Interviewer: The binder covers a largely helical surface of a Morganellaceae lipoprotein, where aromatic and aliphatic side chains lie among charged ones.

The target is: MNKKALYFIGAVIALSGCSYKNEFSGVDKSHCDTIYNEFKTSFDSADACIDENLSKLYNAGTNQELLEVIYHKCRKDLNTSNKAYLHSIYCKMAQDNNESYFTINESISAQTEYEYLNRIEQDTKHEILEKIMKYRSEK

The starting minibinder, of 63 residues, is: MSRLERRDRRLRTLAVEEGVRDVRAQPPGEREDPLRIARELVRVLFPDEVPPEDVPDLVDELV

Folding the sequences together gives this model.
Amino acid sequence: MNKKALYFIGAVIALSGCSYKNEFSGVDKSHCDTIYNEFKTSFDSADACIDENLSKLYNAGTNQELLEVIYHKCRKDLNTSNKAYLHSIYCKMAQDNNESYFTINESISAQTEYEYLNRIEQDTKHEILEKIMKYRSEK
Amino acid sequence: MSRLERRDRRLRTLAVEEGVRDVRAQPPGEREDPLRIARELVRVLFPDEVPPEDVPDLVDELV
Repeated sequence: MNKKALYFIGAVIALSGCSYKNEFSGVDKSHCDTIYNEFKTSFDSADACIDENLSKLYNAGTNQELLEVIYHKCRKDLNTSNKAYLHSIYCKMAQDNNESYFTINESISAQTEYEYLNRIEQDTKHEILEKIMKYRSEK
Repeated sequence: MSRLERRDRRLRTLAVEEGVRDVRAQPPGEREDPLRIARELVRVLFPDEVPPEDVPDLVDELV
């Protein structure tokens, strides 16, 4: 296969017929680090938000009901974290392929990004649910 | 290992799984070998965390 792994993660390659001879001069490690730092910061904020709301609400509703309330209350930080992480992956793939992050990011279809974000969201919800169950079992 | 590091590793694993699923969904005449794609994804996403000798075992778990 002549295409890099990033194109397979995206599943849709809008520029698959184009030859990229551009060196990785327009996107460097510092840009990818910036995106990853947004993930780190928003992950920490989301984690604090989840912990705060769990401690306040642990005795109300079913596990699933509490999960939905916590996710909604913390949705800004959770959504930011999930999207920043995915874009950090796009950036890592661009670096490995010697392609611009902006070119790769533009080539990923909205449907492909939606599918990845949905998978990450579902995995995040499973983690929060396990945290709820553990917290309640220790009370 | 910190909570951030565990989350990062989990999310990288999900990215490999999604990449393999995308390849498997390609039309049969265009479909790449999922095992080869999984190896490339692991190489890119786990460059310093999976020794080359362990890559086949990790790929088998994901594929």

How are candidates judged?

Designer: Each is compared with the template, the best design so far. All structures and outcomes here are computed rather than measured.

Interviewer: Is R7L with R12G affinity-enhancing, affinity-reducing or neutral?

Designer: Strongly affinity-reducing, by prediction. In the binder's first helix, R7 forms salt bridges with target D123 and E127, which leucine cannot do, while R12 only grazes target Y85. Glycine may also weaken the helix, but no reliable pose emerges.

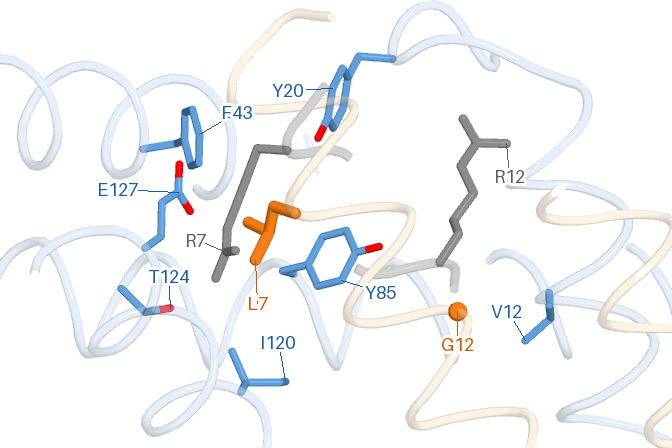
R7L and R12G near target F43, Y85 and E127, with old side chains gray, new ones orange and target residues blue. In every panel, a dashed line is a polar contact in that particular model; the text counts only contacts that most of the models share.

Interviewer: Does R7G with G19A improve binding?

Designer: No, predicted binding declines sharply. Glycine removes the charged side chain at binder position 7, a plausible cause, while G19 had little target contact to lose. The binder cannot be placed with confidence.

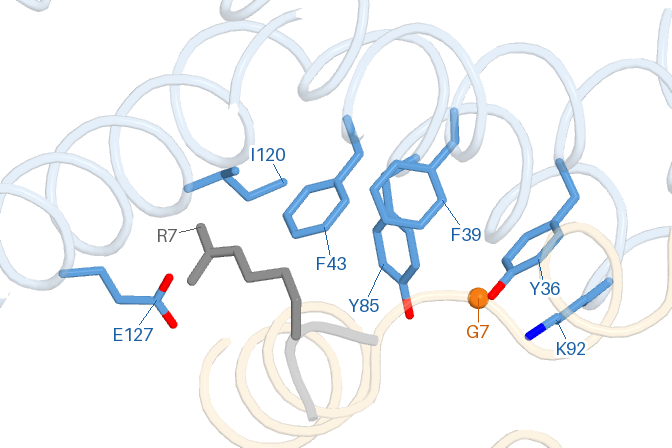
R7G laid onto the earlier pose, near target F39, F43 and E127.

Interviewer: Does L4W with D33E leave binding unchanged?

Designer: No, modelled binding rises greatly, and this becomes the template. Tryptophan keeps leucine's contacts with target F39, K40 and F43 and adds Y36 as the pose shifts. Binder position 33, in the second helix, has no lasting contact either way, but neither swap can be credited alone.

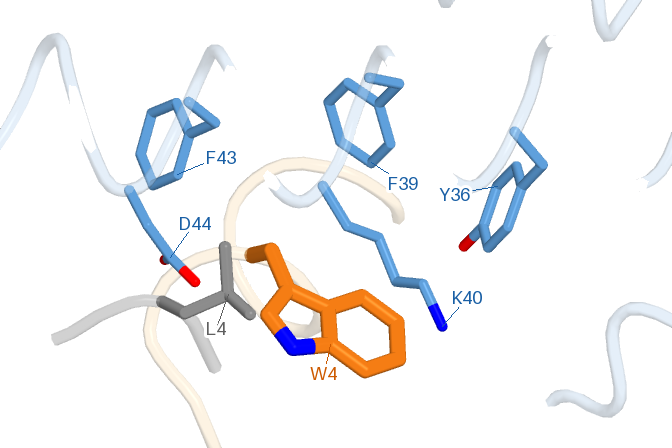
L4W beside target Y36, F39, K40 and F43.

Interviewer: Is the candidate with E18Q and E40N tighter or looser?

Designer: Tighter, by prediction, and both swaps carry forward. Binder Q18 trades a salt bridge with target R119 for hydrogen bonds to E115 and R119. In the second helix, N40 replaces a negative charge near target D96 with a hydrogen bond to it, probably easing repulsion.

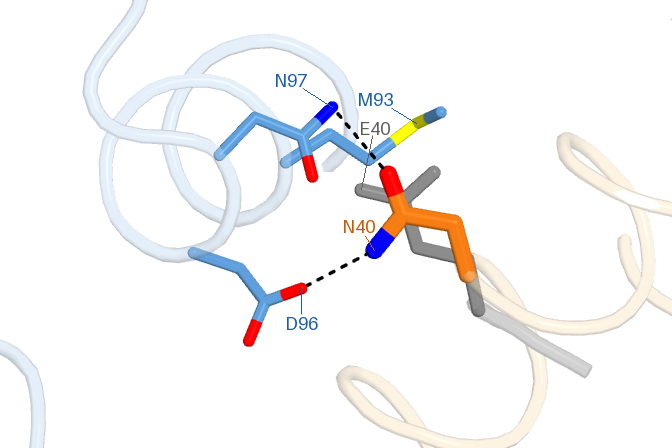
E40N beside target M93, D96 and N97.

Interviewer: Would D22L with F46A tighten or loosen the grip?

Designer: It is expected to loosen it greatly. Leucine cannot keep the hydrogen bond from binder D22 to target T112. The binder's loop residue F46 has no steady target contact but might support the fold. No dependable pose remains.

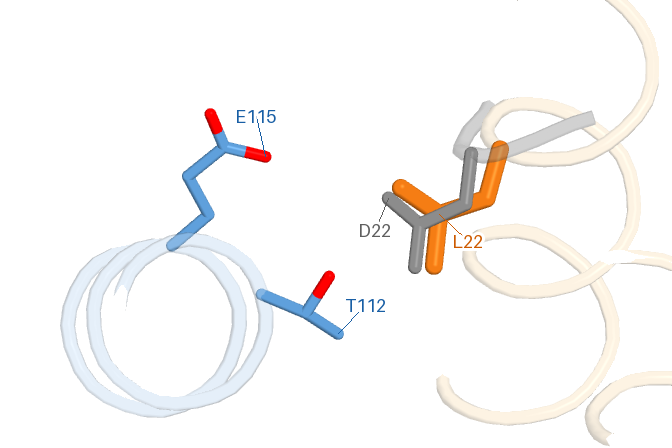
D22L laid onto the earlier pose, near target T112 and E115.

Interviewer: How would you classify R3A with N40S?

Designer: Neutral in predicted affinity, so the template stays. Binder A3 loses salt bridges to target D44 and D47 but rests against F43 and D47. Serine, small and polar, preserves the hydrogen bonds to target D96 and N97. New contacts from binder E33 and R36 may offset the loss.

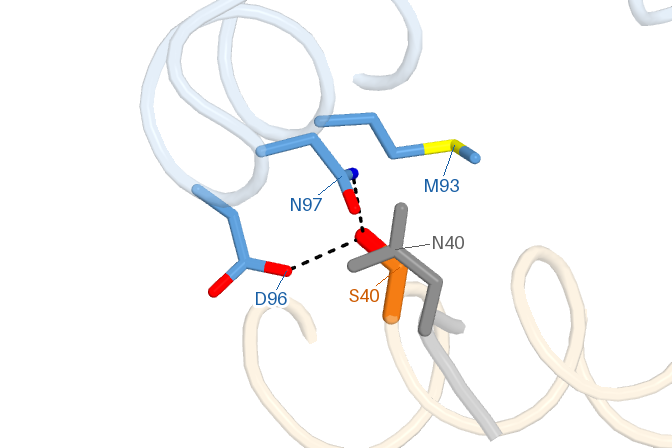
N40S beside target M93, D96 and N97.

Interviewer: Does F46V with D48Y improve on the template?

Designer: No, computed binding falls steeply, with no trustworthy pose. Neither binder loop residue had steady target contact, so the contacts don't explain it.

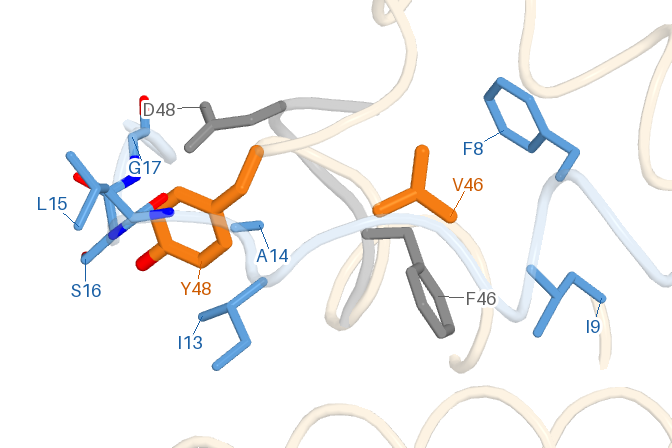
F46V and D48Y laid onto the earlier pose, near target F8, I9 and I13.

Interviewer: Is binding unchanged by W4L with R43K?

Designer: No, predicted binding goes up, making this the template. Binder W4 was lying against target Y36 and K40, whereas leucine meets F39, K40 and F43. Binder K43 keeps arginine's salt bridge to target D96. Both directions of the swap at position 4 have accompanied gains, so context or the partner swaps probably matter.

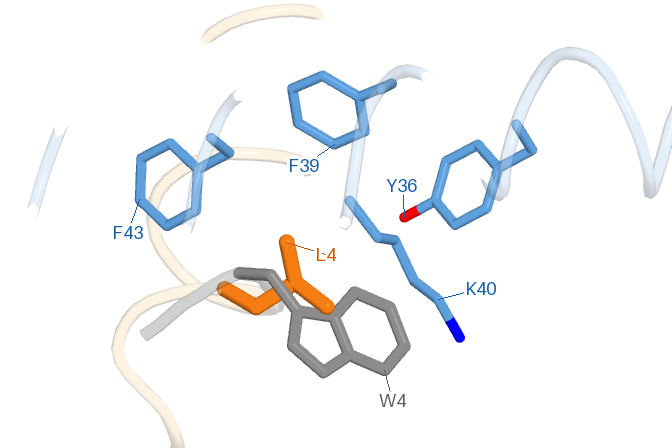
W4L beside target Y36, F39, K40 and F43.

Interviewer: Is R3Q with R21G tighter or looser?

Designer: Much looser in the model. Binder Q3 still touches target F43 but loses the salt bridge to D47, and the pose shifts. Alanine was tolerated there in an earlier pair, so binder G21 may be destabilizing the helix, despite removing a like charge near target R119.

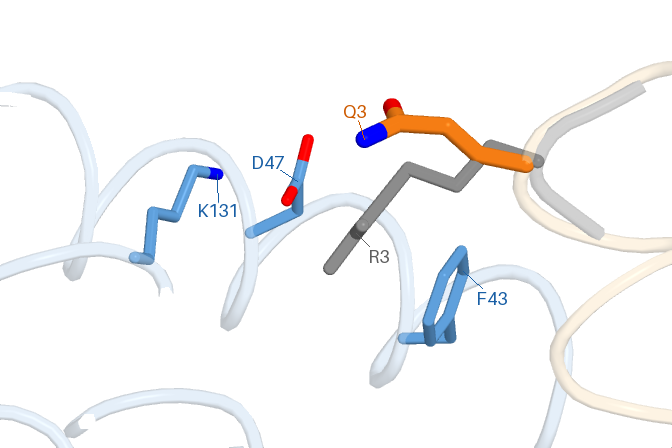
R3Q near target F43, D47 and K131, with the old binder laid onto the new pose.

Interviewer: Would Q18V with N40Q tighten or loosen the hold?

Designer: Likely neither, by prediction, and the template stays. Binder V18 gives up hydrogen bonds but nestles against target E115, Y116 and R119, which may compensate. The longer amide of binder Q40 still bonds to target D96 and N97.

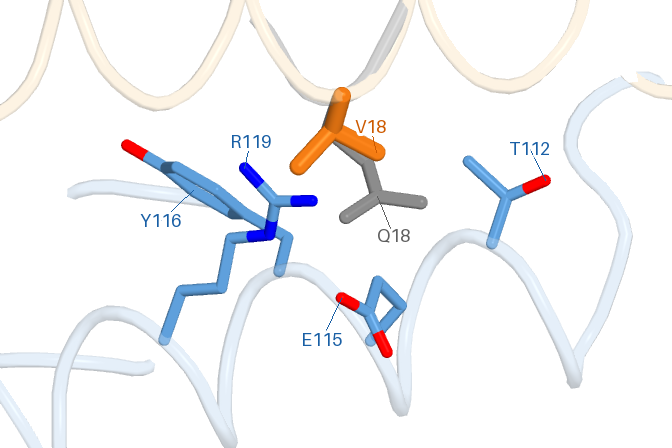
Q18V beside target E115, Y116 and R119.

Interviewer: Does E33D with L41G enhance affinity, reduce it, or neither?

Designer: It greatly reduces predicted affinity. Binder E33 only brushes target S107, and binder L41 skims target I89 and M93. Those slight contacts vanish as the pose shifts. Glycine may undermine the second helix, though shortening residue 33 could also matter.

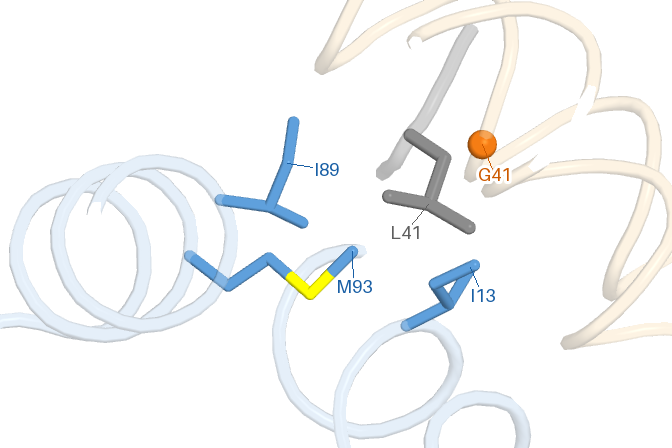
L41G near target I13, I89 and M93.

Interviewer: Does binding improve with R10G and R21L?

Designer: No, it is predicted to decline steeply. Binder G10 loses the salt bridge to target D123 and probably makes the first helix more flexible. Binder L21 removes a positive charge near target R119 but hardly reaches that residue.

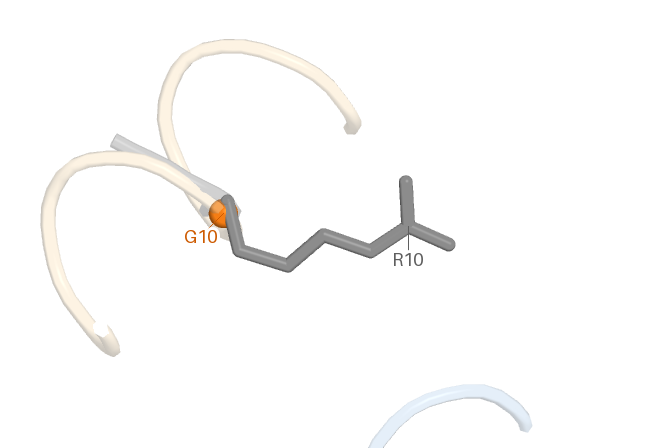
R10G, with the old binder laid onto the new pose and no target residue close enough to draw.

Interviewer: Do L4K and R7V leave binding as it is?

Designer: No, modelled binding goes far down. Binder K4 gains a salt bridge to target D44. Binder V7 still meets target F43 but loses the links to D123, T124 and E127, suggesting that nonpolar contact alone is insufficient there.

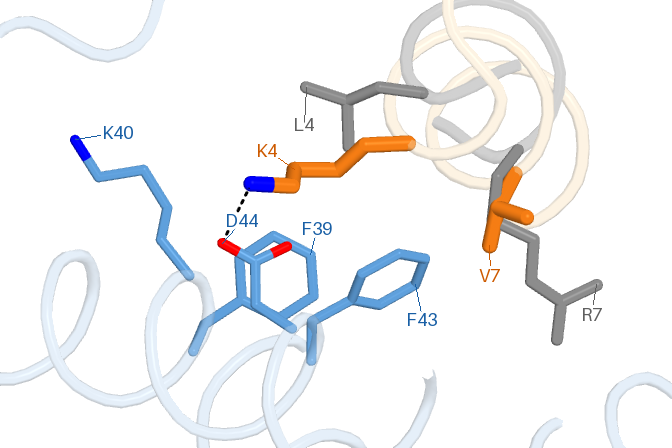
L4K and R7V near target F39, F43 and D44, with the old binder laid onto the new pose.

Interviewer: Is L11M with V44W a tighter or a looser binder?

Designer: Far looser, as computed. Binder M11 keeps leucine's contacts with target F39, Y85 and I120 and adds N82. Binder W44 retains target D96 but loses valine's contacts with K92 and M93, so its bulk may displace the second helix.

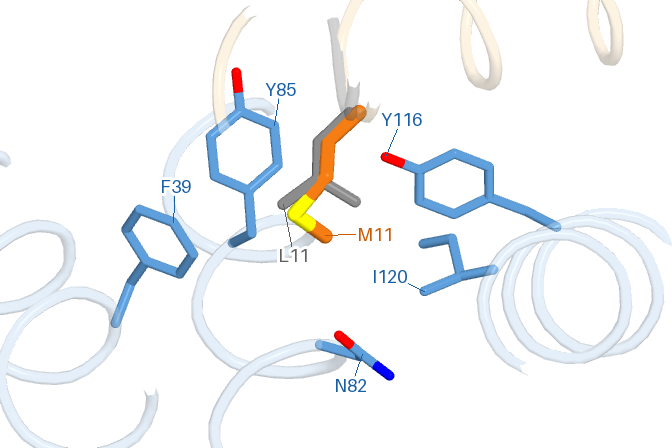
L11M among target F39, N82, Y85, Y116 and I120.

Interviewer: What would R7Y with N40V do to the grip?

Designer: Loosen it considerably, the prediction says. Binder Y7 lies against target F39 and F43 and hydrogen-bonds to N82 and T124, but has no charge for salt bridges. Binder V40 keeps target M93 while losing the bonds to D96 and N97. Either loss could contribute.

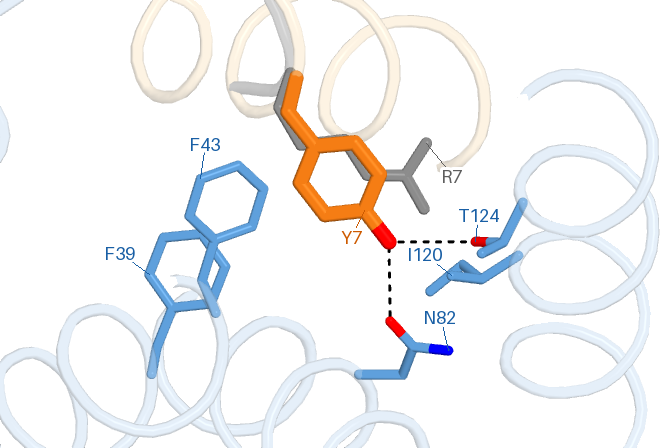
R7Y near target F39, F43, N82 and T124, with the old binder laid onto the new pose.

Interviewer: How does Q18E with N40V classify?

Designer: Strongly affinity-reducing in the model. The pose shifts, with binder E18 now pairing with target R75 and binder V40 touching target E65. Glutamate may be repelled by target E115, and valine's side chain cannot hydrogen-bond.

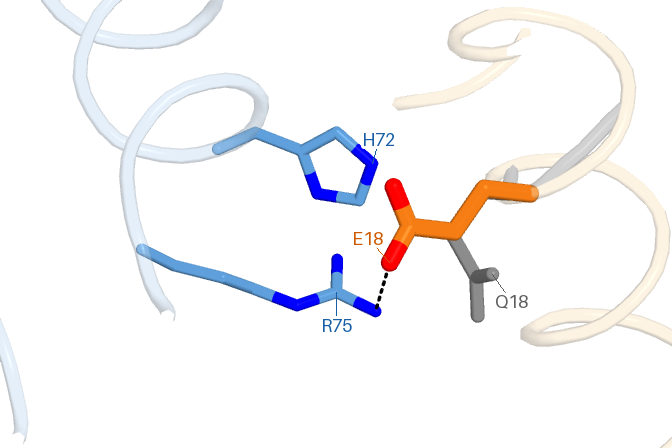
Q18E near target H72 and R75, with the old binder laid onto the new pose.

Interviewer: Which design ranks highest overall?

Designer: The template carrying E18Q, D33E, E40N and R43K, with leucine back at position 4. Its predicted binding is far better than the start's, and its interface is modelled with confidence.

Its sequence is: MSRLERRDRRLRTLAVEQGVRDVRAQPPGEREEPLRIARNLVKVLFPDEVPPEDVPDLVDELV

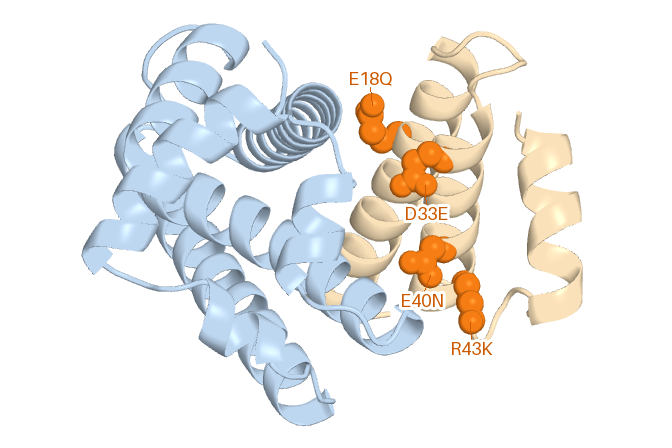
The whole final complex, target pale blue and binder pale orange, with side chains that differ from the start as orange spheres.

Interviewer: What does this target want from a binder?

Designer: On the first helix, the predictions favor arginines at 7 and 10 facing the target's acidic D123 and E127. They also favor hydrophobic side chains at 4 and 11, against target F39, F43, Y85 and I120, and an uncharged residue at 18 beside target E115.

On the second helix, they favor a neutral hydrogen-bonding residue at 40 for target D96 and N97, a positive charge at 43, and compact valine at 44.

Because the swaps come in pairs, individual blame is uncertain. Still, the predictions argue against replacing binder R7, adding glycine to the helices, putting valine at 40 or tryptophan at 44, and disturbing the binder's loop at F46.